# Substitutions in an antibody Fv designed against a YlxR family protein

The target is a YlxR family protein from Mesomycoplasma, possibly one domain of it.

Target sequence: MKNNKSYSRKCIFTGEILEIDKLLRFTKNKSNIVIFDKDKNLQGRGSYLKNDFEIVTKALDKKSFNRSFKMNISKENYEELRKEVILFYGKN

Starting Fv, numbered sequentially along each chain: VH: EVQLVESGGGLVQPGGSLRLSCAASGFTSDDFRMHWVRQAPGKGLEWVAYIKGDGIYTSYADSVKGRFTISADTSKNTAYLQMNSLRAEDTAVYYCARLDIDDDDDDVEVEPRGFAYWGQGTLVTVSS VL: DIQMTQSPSSLSASVGDRVTITCRASQSVSRSLAWYQQKPGKAPKLLIYSASTLQSGVPSRFSGSRSGTDFTLTISSLQPEDFATYYCQQEYELPFTFGQGTKVEIK

Computed backbone of the complex, before any changes:
């Protein structure tokens, strides 16, 4: 699927169906580590969150990737994702 | 087959409270979602509230924020709408409604499917 | 919030007429627009989702279309059972919102 088309995905936290340019993409690598795919160009199964700082941080607080990727994601992985999200939105 | 049944409507004085229930049956998704939509007599449809899961995410119309609380008991497939500080303009038939979304796979293109499932409604009358 | 402006508020038509109802969104809602039919005393019934996709069991005389933020519901040949009020609704972004409705009366 080409990323320049208007494709919609479900936000795993709110359940809203949004076009891809309104979403952030996360993917799980071969080592079962969740990666923030800022450029939407990494391979692997994706999980999507509405591009909204409060929504993303609440989703991380609620460990939303555990259900989405069907495994326990480490506390350290969530802490690293939180740091990346804060940096992405320019918040310190 | 999906079936939604509302209950708990009735007559109440302004400032009073009611709790509505929406019992759902016939769906198999682990991801409980429910909307409340109301319709005042002779008026149009107004979206009221939404819950995902047992409360992981909720959303409210501005007209009811701070007065209404949506909740769910997912083990009973039931959503609730606690309505406090009721006003005359809250008089309406209250429907629960559900989107028909297949969400077993978070990495697929999905199409918005509309509210395919509605209950028959429960009447709330707020009058002195 | 996204406002949905529906036109006309009411209309009268004869059996066999082509009926057109329009709905305008205050901002882009992509294709995330549904149309409902509601008869007196009944819950709304989904007719069209995703702007133009016909819900299962809905007669083919109903169709939906989109041009930008303008959406149209068309009944190609009005039948006696089509007497009802019709609503558009965006489901792109919470809070979801409805148009004010169009009452279709059969002469």
């Amino acid at each position: 699927m080409k990323n320049n088309k208007s494709y919609s995905r479900k936000c795993i936290f709110t359940g809203e169906i949004l076009e891809i340019d309104k979403l952030l993409r996360f993917t799980k690598n071969k080592s079962n580590i969740v990666i923030f795919d800022k450029d939407k160009n990494l391979q692997g199964r994706g999980s999507y969150l509405k591009n909204d700082f409060e929504i993303v941080t609440k989703a991380l607080d609620k460990k939303s990737f555990n259900r989405s990727f069907k495994m326990n994601i480490s506390k350290e992985n969530y802490e690293e994702l939180r740091k990346e999200v804060i940096l992405f939105y320019g918040k310190n | 087959e999906v079936q939604l049944v509302e209950s708990g409507g009735g007559l109440v004085q302004p400032g009073g409270s009611l709790r509505l229930s929406c019992a759902a049956s016939g769906f198999t998704s682990d991801d409980f979602r429910m909307h409340w939509v109301r319709q005042a007599p002779g008026k149009g449809l107004e979206w009221v509230a939404y819950i995902k899961g047992d409360g992981i995410y909720t959303s409210y119309a501005d007209s009811v924020k701070g007065r209404f609380t949506i909740s769910a008991d997912t083990s009973k497939n039931t959503a609730y709408l606690q309505m406090n500080s009721l006003r005359a303009e809250d008089t309406a038939v209250y429907y629960c409604a559900r989107l028909d979304i297949d969400d077993d796979d978070d990495d697929v293109e999905v199409e918005p499917r509309g509210f395919a499932y509605w209950g028959q409604g429960t009447l709330v009358t707020v009058s002195s | 919030d996204i406002q949905m402006t529906q036109s006309p508020s009411s209309l009268s038509a004869s059996v066999g007429d082509r009926v057109t109802i329009t709905c305008r969104a205050s901002q882009s809602v992509s294709r995330s627009l549904a149309w409902y039919q509601q008869k007196p005393g009944k819950a709304p019934k989904l007719l069209i989702y995703s702007a133009s996709t016909l819900q299962s069991g809905v007669p083919s005389r109903f169709s939906g279309s989109r041009s930008g933020t303008d959406f149209t519901l068309t009944i190609s040949s009005l039948q006696p059972e089509d007497f009802a009020t019709y609503y558009c609704q965006q489901e792109y972004e919470l809070p979801f919102t409805f148009g004010q409705g169009t009452k279709v009366e059969i002469k």

Every structure and binding outcome here is computed, and none has been measured.

## 1. Heavy 52 and 106

Does changing heavy lysine 52 to tyrosine and aspartate 106 to asparagine enhance predicted affinity over the starting design, our first reference?

Result: Yes, enhanced. In CDR-H2, Tyr52 still lies against target Phe13, Thr14 and Gly15 but loses lysine's hydrogen bond to the target Ile12 backbone. In CDR-H3, Asn106 trades a salt bridge with target Lys10 for a hydrogen bond and releases target Ser68. These contacts do not explain the gain, though removing a positive charge near Lys10 may help. This mutant becomes the reference.

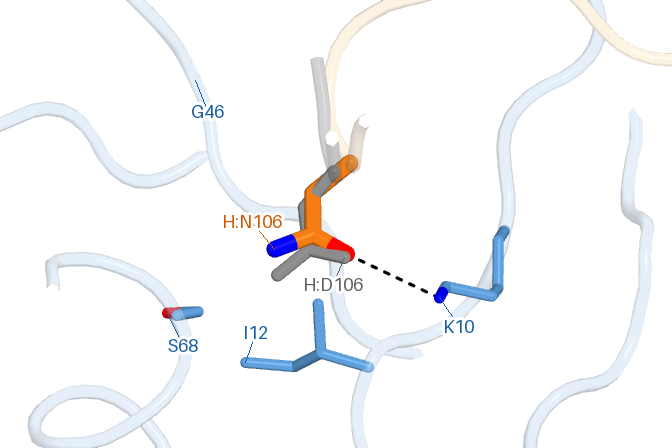
Heavy aspartate 106 to asparagine, with the old side chain gray, the new one orange, and target Lys10, Ile12, Gly46 and Ser68 blue. Dashes in these pictures mark polar contacts in a single prediction; a bond that most other predictions lack is treated as absent in the text.

## 2. Heavy 52, 109 and 111, light 30

With heavy tyrosine 52 to lysine, glutamate 109 to leucine and glutamate 111 to aspartate, plus light serine 30 to tyrosine, is predicted binding stronger or weaker?

Result: Weaker. Heavy 109 and 111 remain marginal, light Tyr30 reaches target Asp21, and heavy Asn106 loses its bond to target Lys10. Restoring lysine's charge at heavy 52 may hurt, but it is not isolated. The reference stays.

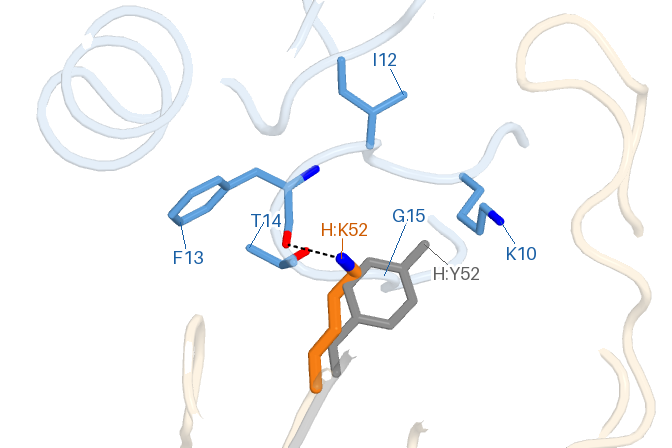
Heavy tyrosine 52 to lysine, with target Lys10 and Ile12 through Gly15.

## 3. Heavy 109

Is the Fv predicted to bind worse after heavy glutamate 109 to proline?

Result: No, about the same. The glutamate only grazes the target, and proline's contacts with target Ser6 and Arg9 bring no clear benefit. The substitution is not kept.

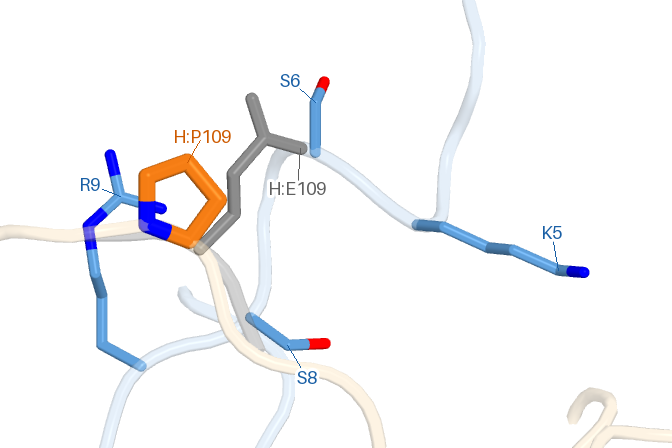
Heavy glutamate 109 to proline, with target Lys5, Ser6, Ser8 and Arg9.

## 4. Heavy 50

Is predicted complex formation favoured or disfavoured by heavy tyrosine 50 to serine?

Result: Strongly disfavoured. Tyrosine hydrogen-bonds to the target Thr14 backbone, while serine makes no lasting contact. Heavy Asp103 and Asn106 also lose polar links to target Lys10, so so small a side chain may unsettle the wider interface. Tyr50 stays.

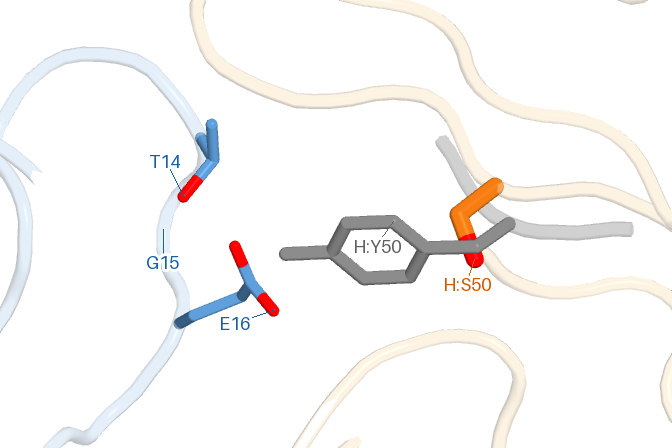
Heavy tyrosine 50 to serine, with target Thr14, Gly15 and Glu16.

## 5. Light 31

Does light arginine 31 to glycine compromise predicted binding?

Result: No, binding is intact. This CDR-L1 arginine only brushes target Glu19, so there is probably little to lose. The reference is unchanged.

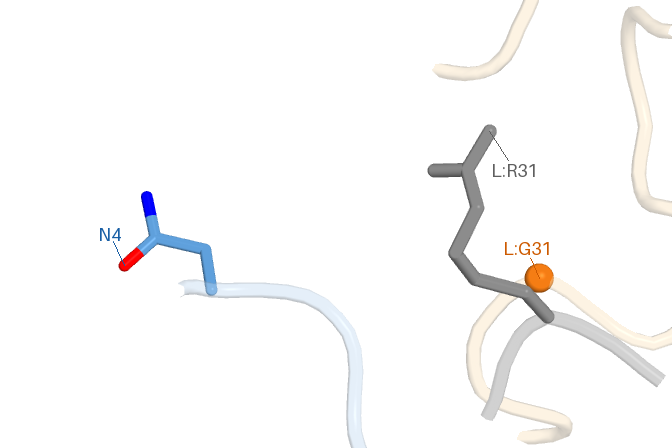
Light arginine 31 to glycine, with target Asn4.

## 6. Heavy 109

What would you expect heavy glutamate 109 to aspartate to do to binding strength?

Result: Probably nothing. The shorter acid touches target Tyr7 and hydrogen-bonds to the target Ser8 backbone, while heavy Asn106 leaves target Ile12. This position appears tolerant, and Glu109 stays.

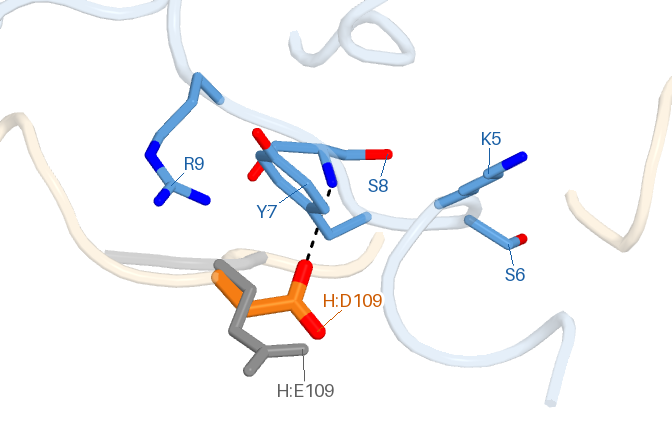
Heavy glutamate 109 to aspartate, with target Lys5 through Arg9.

## 7. Heavy 31, 107 and 109, light 94

Do heavy aspartate 31 to glutamate, aspartate 107 to glycine and glutamate 109 to arginine, plus light leucine 94 to asparagine, enhance predicted affinity?

Result: No, it is diminished. Heavy Glu31 keeps a salt bridge to target Lys10 but not Arg67. Heavy Gly107 retains only a backbone bond to target Arg9, and Arg109 finds no partner. Light Asn94 hydrogen-bonds to target Glu16, but heavy Asp103 and Asp105 lose salt bridges. A less acidic CDR-H3 may suit this basic surface poorly. The mutant is dropped.

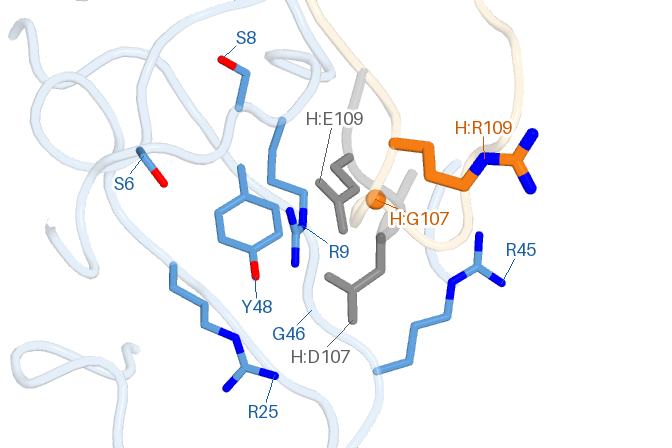
Heavy aspartate 107 to glycine and glutamate 109 to arginine, with target residues including Arg9, Arg45 and Tyr48.

## 8. Heavy 57 and 106

Would heavy tyrosine 57 to phenylalanine and asparagine 106 to glutamate make a stronger or weaker predicted binder?

Result: Neither; it is comparable. Phe57 still meets target Thr14 and Ile55, though not Phe13, suggesting the hydroxyl is dispensable. Glu106 rests against target Lys10 and Ile12 and hydrogen-bonds to Ser68. Neither is adopted here.

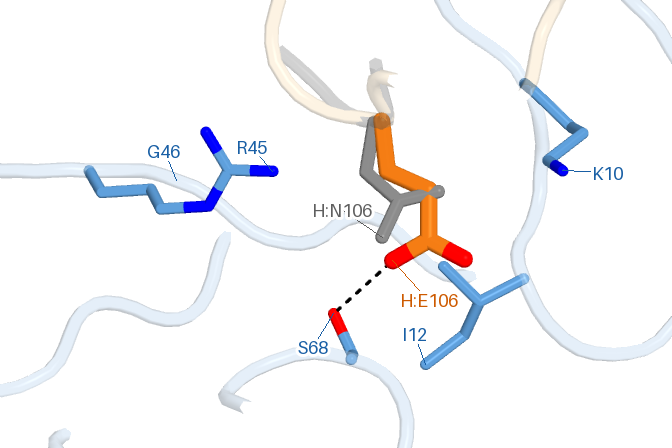
Heavy asparagine 106 to glutamate, with target residues including Lys10, Ile12 and Ser68.

## 9. Heavy 57, light 31

Is predicted binding worse after heavy tyrosine 57 to histidine and light arginine 31 to lysine?

Result: Yes, worse. The smaller, more polar His57 keeps target Thr14 but loses hydrophobic Phe13 and Ile55. Light Lys31 makes no steady contact, and since glycine is tolerated there, histidine is the likelier cause. The reference stands.

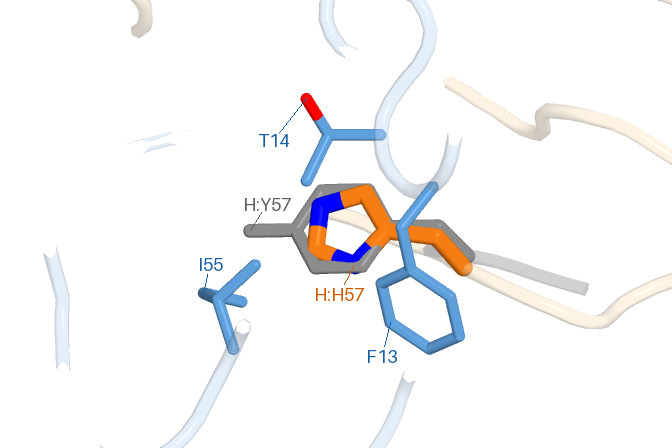
Heavy tyrosine 57 to histidine, with target Phe13, Thr14 and Ile55.

## 10. Heavy 31, 107 and 109, light 92

Is the modelled complex favoured by heavy aspartate 31 to tyrosine, aspartate 107 to phenylalanine and glutamate 109 to methionine, plus light tyrosine 92 to phenylalanine?

Result: No, disfavoured. The new heavy side chains all touch the target, but salt bridges to target Lys10, Arg67 and Arg9 disappear. Light Phe92 keeps its contact with target Lys22. Nonpolar contact probably fails to repay the loss of three acids together, and the mutant is dropped.

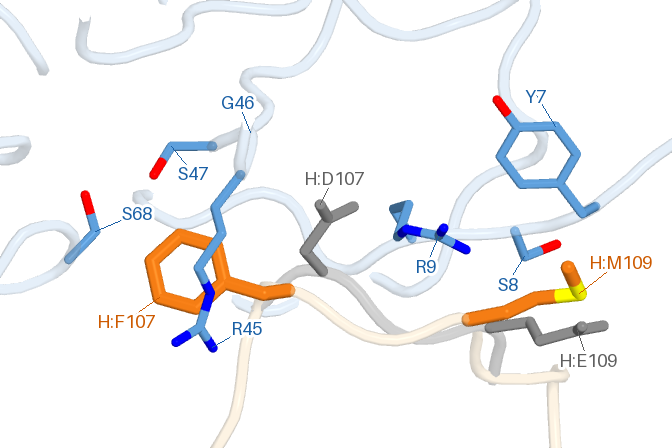
Heavy aspartate 107 to phenylalanine and glutamate 109 to methionine, with target residues including Tyr7, Arg9 and Arg45.

## 11. Heavy 52 and 57

Do heavy tyrosine 52 to tryptophan and tyrosine 57 to histidine compromise predicted binding?

Result: Yes, severely. Both tyrosines cover target Phe13 and Thr14 in the reference. The mutant cannot be placed reliably, so its contacts are unknown and neither substitution can be singled out. Both tyrosines stay.

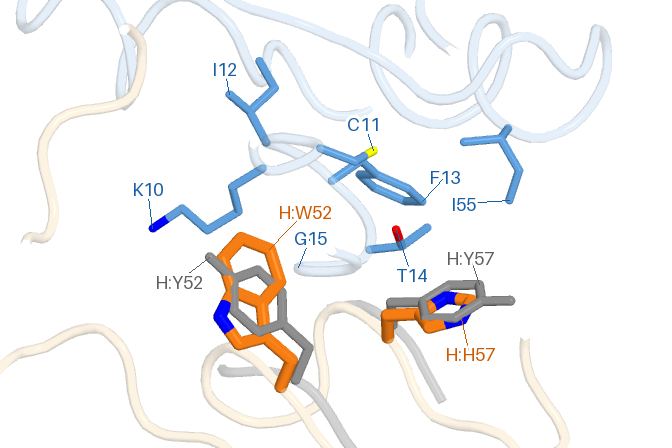
Heavy tyrosine 52 to tryptophan and tyrosine 57 to histidine, with target Lys10 through Gly15 and Ile55.

## 12. Heavy 57 and 107

What would you expect from heavy tyrosine 57 to histidine with aspartate 107 to valine?

Result: Probably much weaker binding. His57 again reaches only target Thr14. Val107 gives up the salt bridge to target Arg9 and contacts with Arg45, Gly46 and Tyr48, leaving a backbone bond to Arg9. Weakening two patches at once may compound the cost. The reference holds.

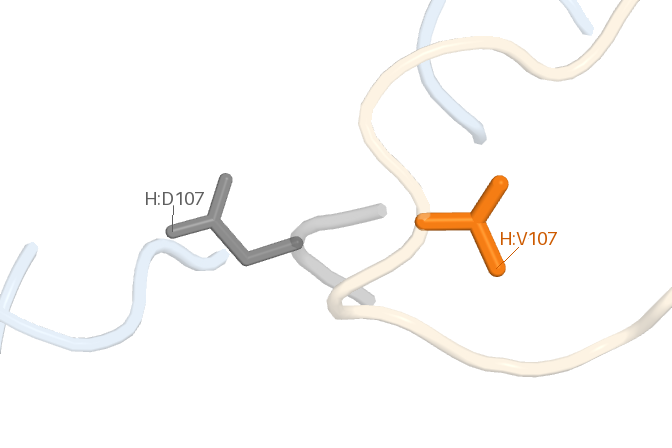
Heavy aspartate 107 to valine, with the old binder laid onto the new pose and no target residue near enough to draw.

## 13. Heavy 50 and 107

Do heavy tyrosine 50 to asparagine and aspartate 107 to serine enhance predicted affinity?

Result: No, it is comparable. Asn50 only skims target Thr14, and Ser107 keeps just a backbone bond to target Arg9. New contacts, including heavy Val108 with Arg9 and Ile56 with target Lys62, may compensate. Neither Tyr50's hydrogen bond nor Asp107's salt bridge is therefore indispensable, and the contacts leave unclear why serine at 50 fares so differently. The mutant is not kept.

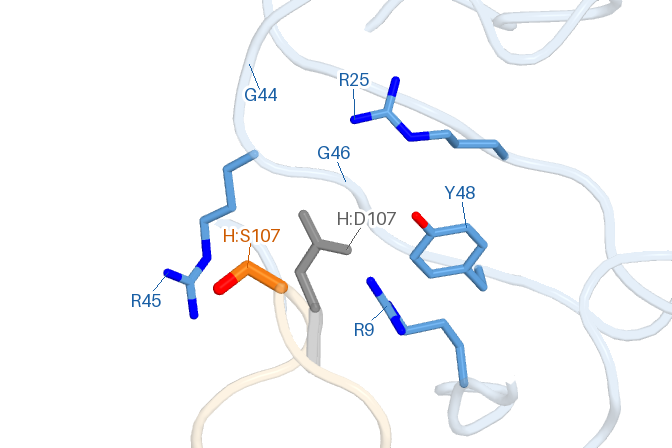
Heavy aspartate 107 to serine, with target residues including Arg9, Arg45, Gly46 and Tyr48.

## 14. Light 92

Would light tyrosine 92 to phenylalanine make predicted binding stronger or weaker?

Result: Neither. Both rings lie against target Lys22, so the hydroxyl of this CDR-L3 residue seems to add little. Tyr92 stays.

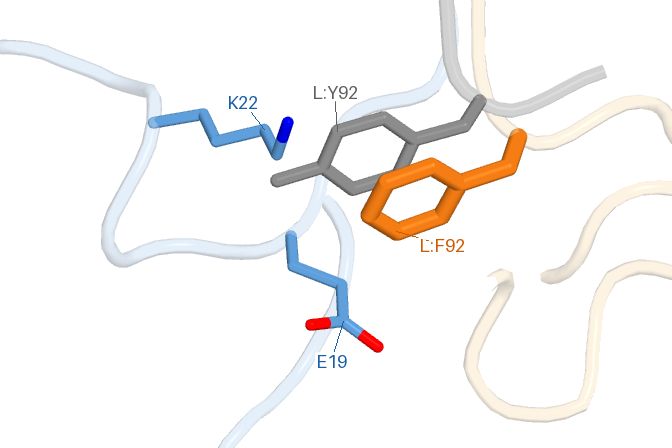
Light tyrosine 92 to phenylalanine, with target Glu19 and Lys22.

## 15. Heavy 52 and 110

Is predicted binding worse after heavy tyrosine 52 to histidine and valine 110 to tyrosine?

Result: Yes, worse. His52 gains hydrogen bonds to the target backbone at Phe13 and Gly15 but no longer presses against Phe13. Tyr110 keeps its backbone pairing with target Ser8 and reaches Lys10, which heavy Asp103 stops leaning on. Lost aromatic cover or crowding could be responsible. The reference stays.

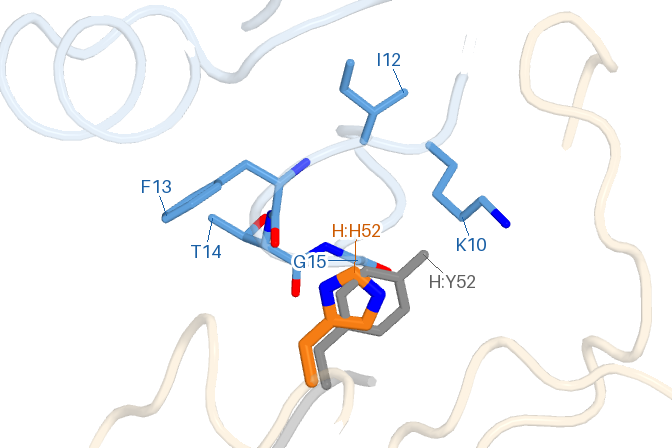
Heavy tyrosine 52 to histidine, with target Lys10 and Ile12 through Gly15.

## 16. Heavy 57 and 112, light 92 and 94

Is the modelled complex favoured by heavy tyrosine 57 to glutamate and proline 112 to glycine, plus light tyrosine 92 to phenylalanine and leucine 94 to arginine?

Result: No, strongly disfavoured, and no trustworthy pose emerges. A charge facing target Phe13 and Ile55, or a looser CDR-H3 without the proline beside target Ile17, might be responsible. The mutant is dropped.

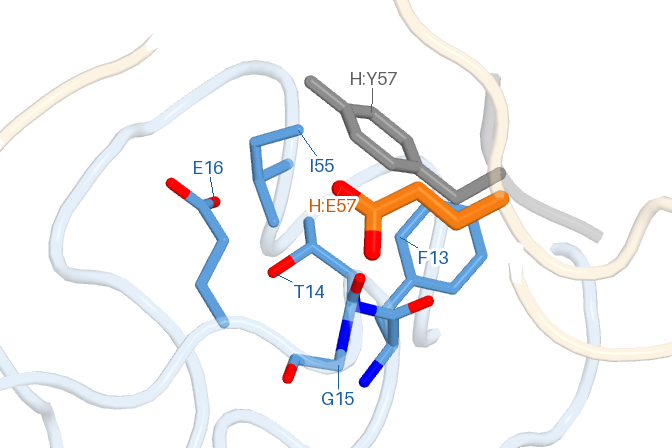
Heavy tyrosine 57 to glutamate, laid onto the earlier design's pose, with target Phe13 through Glu16 and Ile55.

## 17. Light 32

Does light serine 32 to phenylalanine compromise predicted binding?

Result: It doesn't; it strengthens it. Serine makes no steady contact, whereas the ring reaches target Glu19, probably filling unused space beside CDR-L1. Heavy Glu109 also gains a bond to the target Ser8 backbone and a salt bridge to Arg9. This mutant becomes the reference.

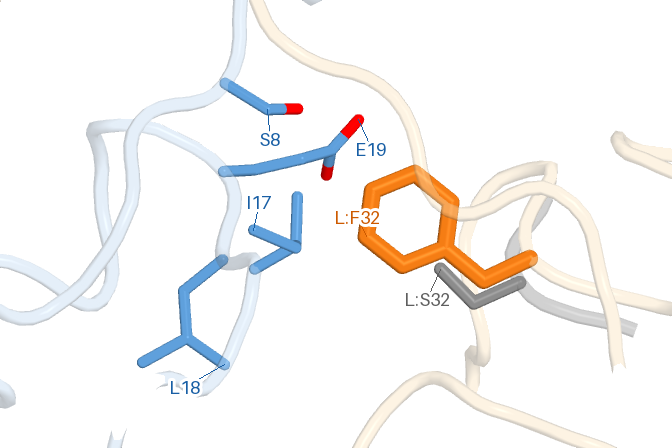
Light serine 32 to phenylalanine, with target Ser8, Ile17, Leu18 and Glu19.

## 18. Heavy 57, 103, 104 and 106

What would you expect from heavy tyrosine 57 to phenylalanine, aspartate 103 to isoleucine, aspartate 104 to glutamate and asparagine 106 to aspartate?

Result: Probably stronger binding. Phe57 preserves tyrosine's contacts, and position 104 still makes none. Ile103 keeps the backbone bond to target Lys10 and adds contact with Ile17, while Asp106 regains the Lys10 salt bridge and Ser68 hydrogen bond. Light Phe32 now also meets target Ile17 and Leu18. Better hydrophobic cover and restored charge pairing may outweigh a few lost contacts elsewhere, but no substitution is isolated. All four are kept.

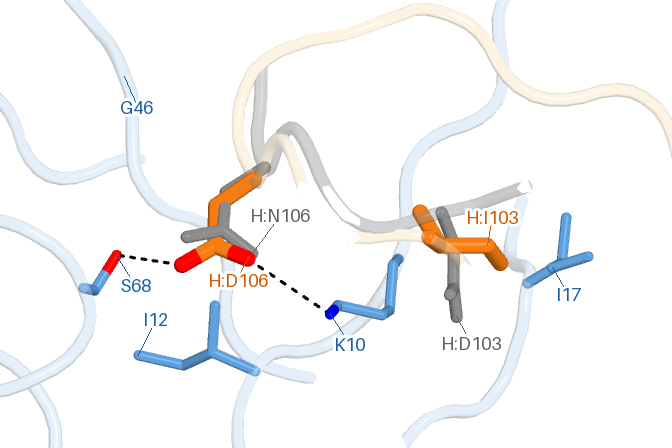
Heavy asparagine 106 to aspartate and aspartate 103 to isoleucine, with target Lys10, Ile12, Ile17, Gly46 and Ser68.

## The best design and what the target wants

Mutant 18 is the best design, with a confidently modelled interface and far better predicted binding than the start. It differs from the start by heavy Tyr52, Phe57, Ile103 and Glu104 and light Phe32.

Final sequence: VH: EVQLVESGGGLVQPGGSLRLSCAASGFTSDDFRMHWVRQAPGKGLEWVAYIYGDGIFTSYADSVKGRFTISADTSKNTAYLQMNSLRAEDTAVYYCARLDIDIEDDDVEVEPRGFAYWGQGTLVTVSS VL: DIQMTQSPSSLSASVGDRVTITCRASQSVSRFLAWYQQKPGKAPKLLIYSASTLQSGVPSRFSGSRSGTDFTLTISSLQPEDFATYYCQQEYELPFTFGQGTKVEIK

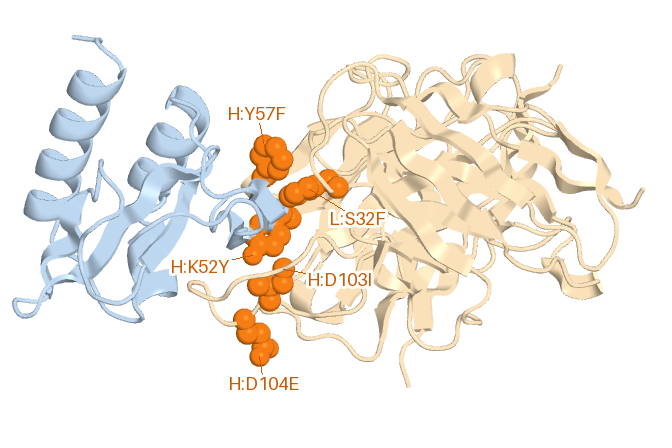
The final complex, with the target pale blue, the binder pale orange, and side chains that differ from the start as orange spheres.

The predictions favour aromatic cover over target Phe13, Thr14, Gly15 and Ile55, supplied by tyrosine at heavy 50 and 52 and tyrosine or phenylalanine at heavy 57. Around target Ile17 through Glu19 they favour a ring at light 32, with hydrophobic heavy Ile103 and Val110 also meeting Ile17.

Target Arg9, Lys10 and Arg45 are matched by acids at heavy 31, 105, 106 and 107, although 106 and 107 can accept small polar residues in some combinations. Heavy 109 and light 31 and 92 tolerate the single substitutions tried.

The predictions argue against serine at heavy 50 and, from combined substitutions only, against histidine or charge at heavy 52 or 57 and against stripping several acids that face the basic patch.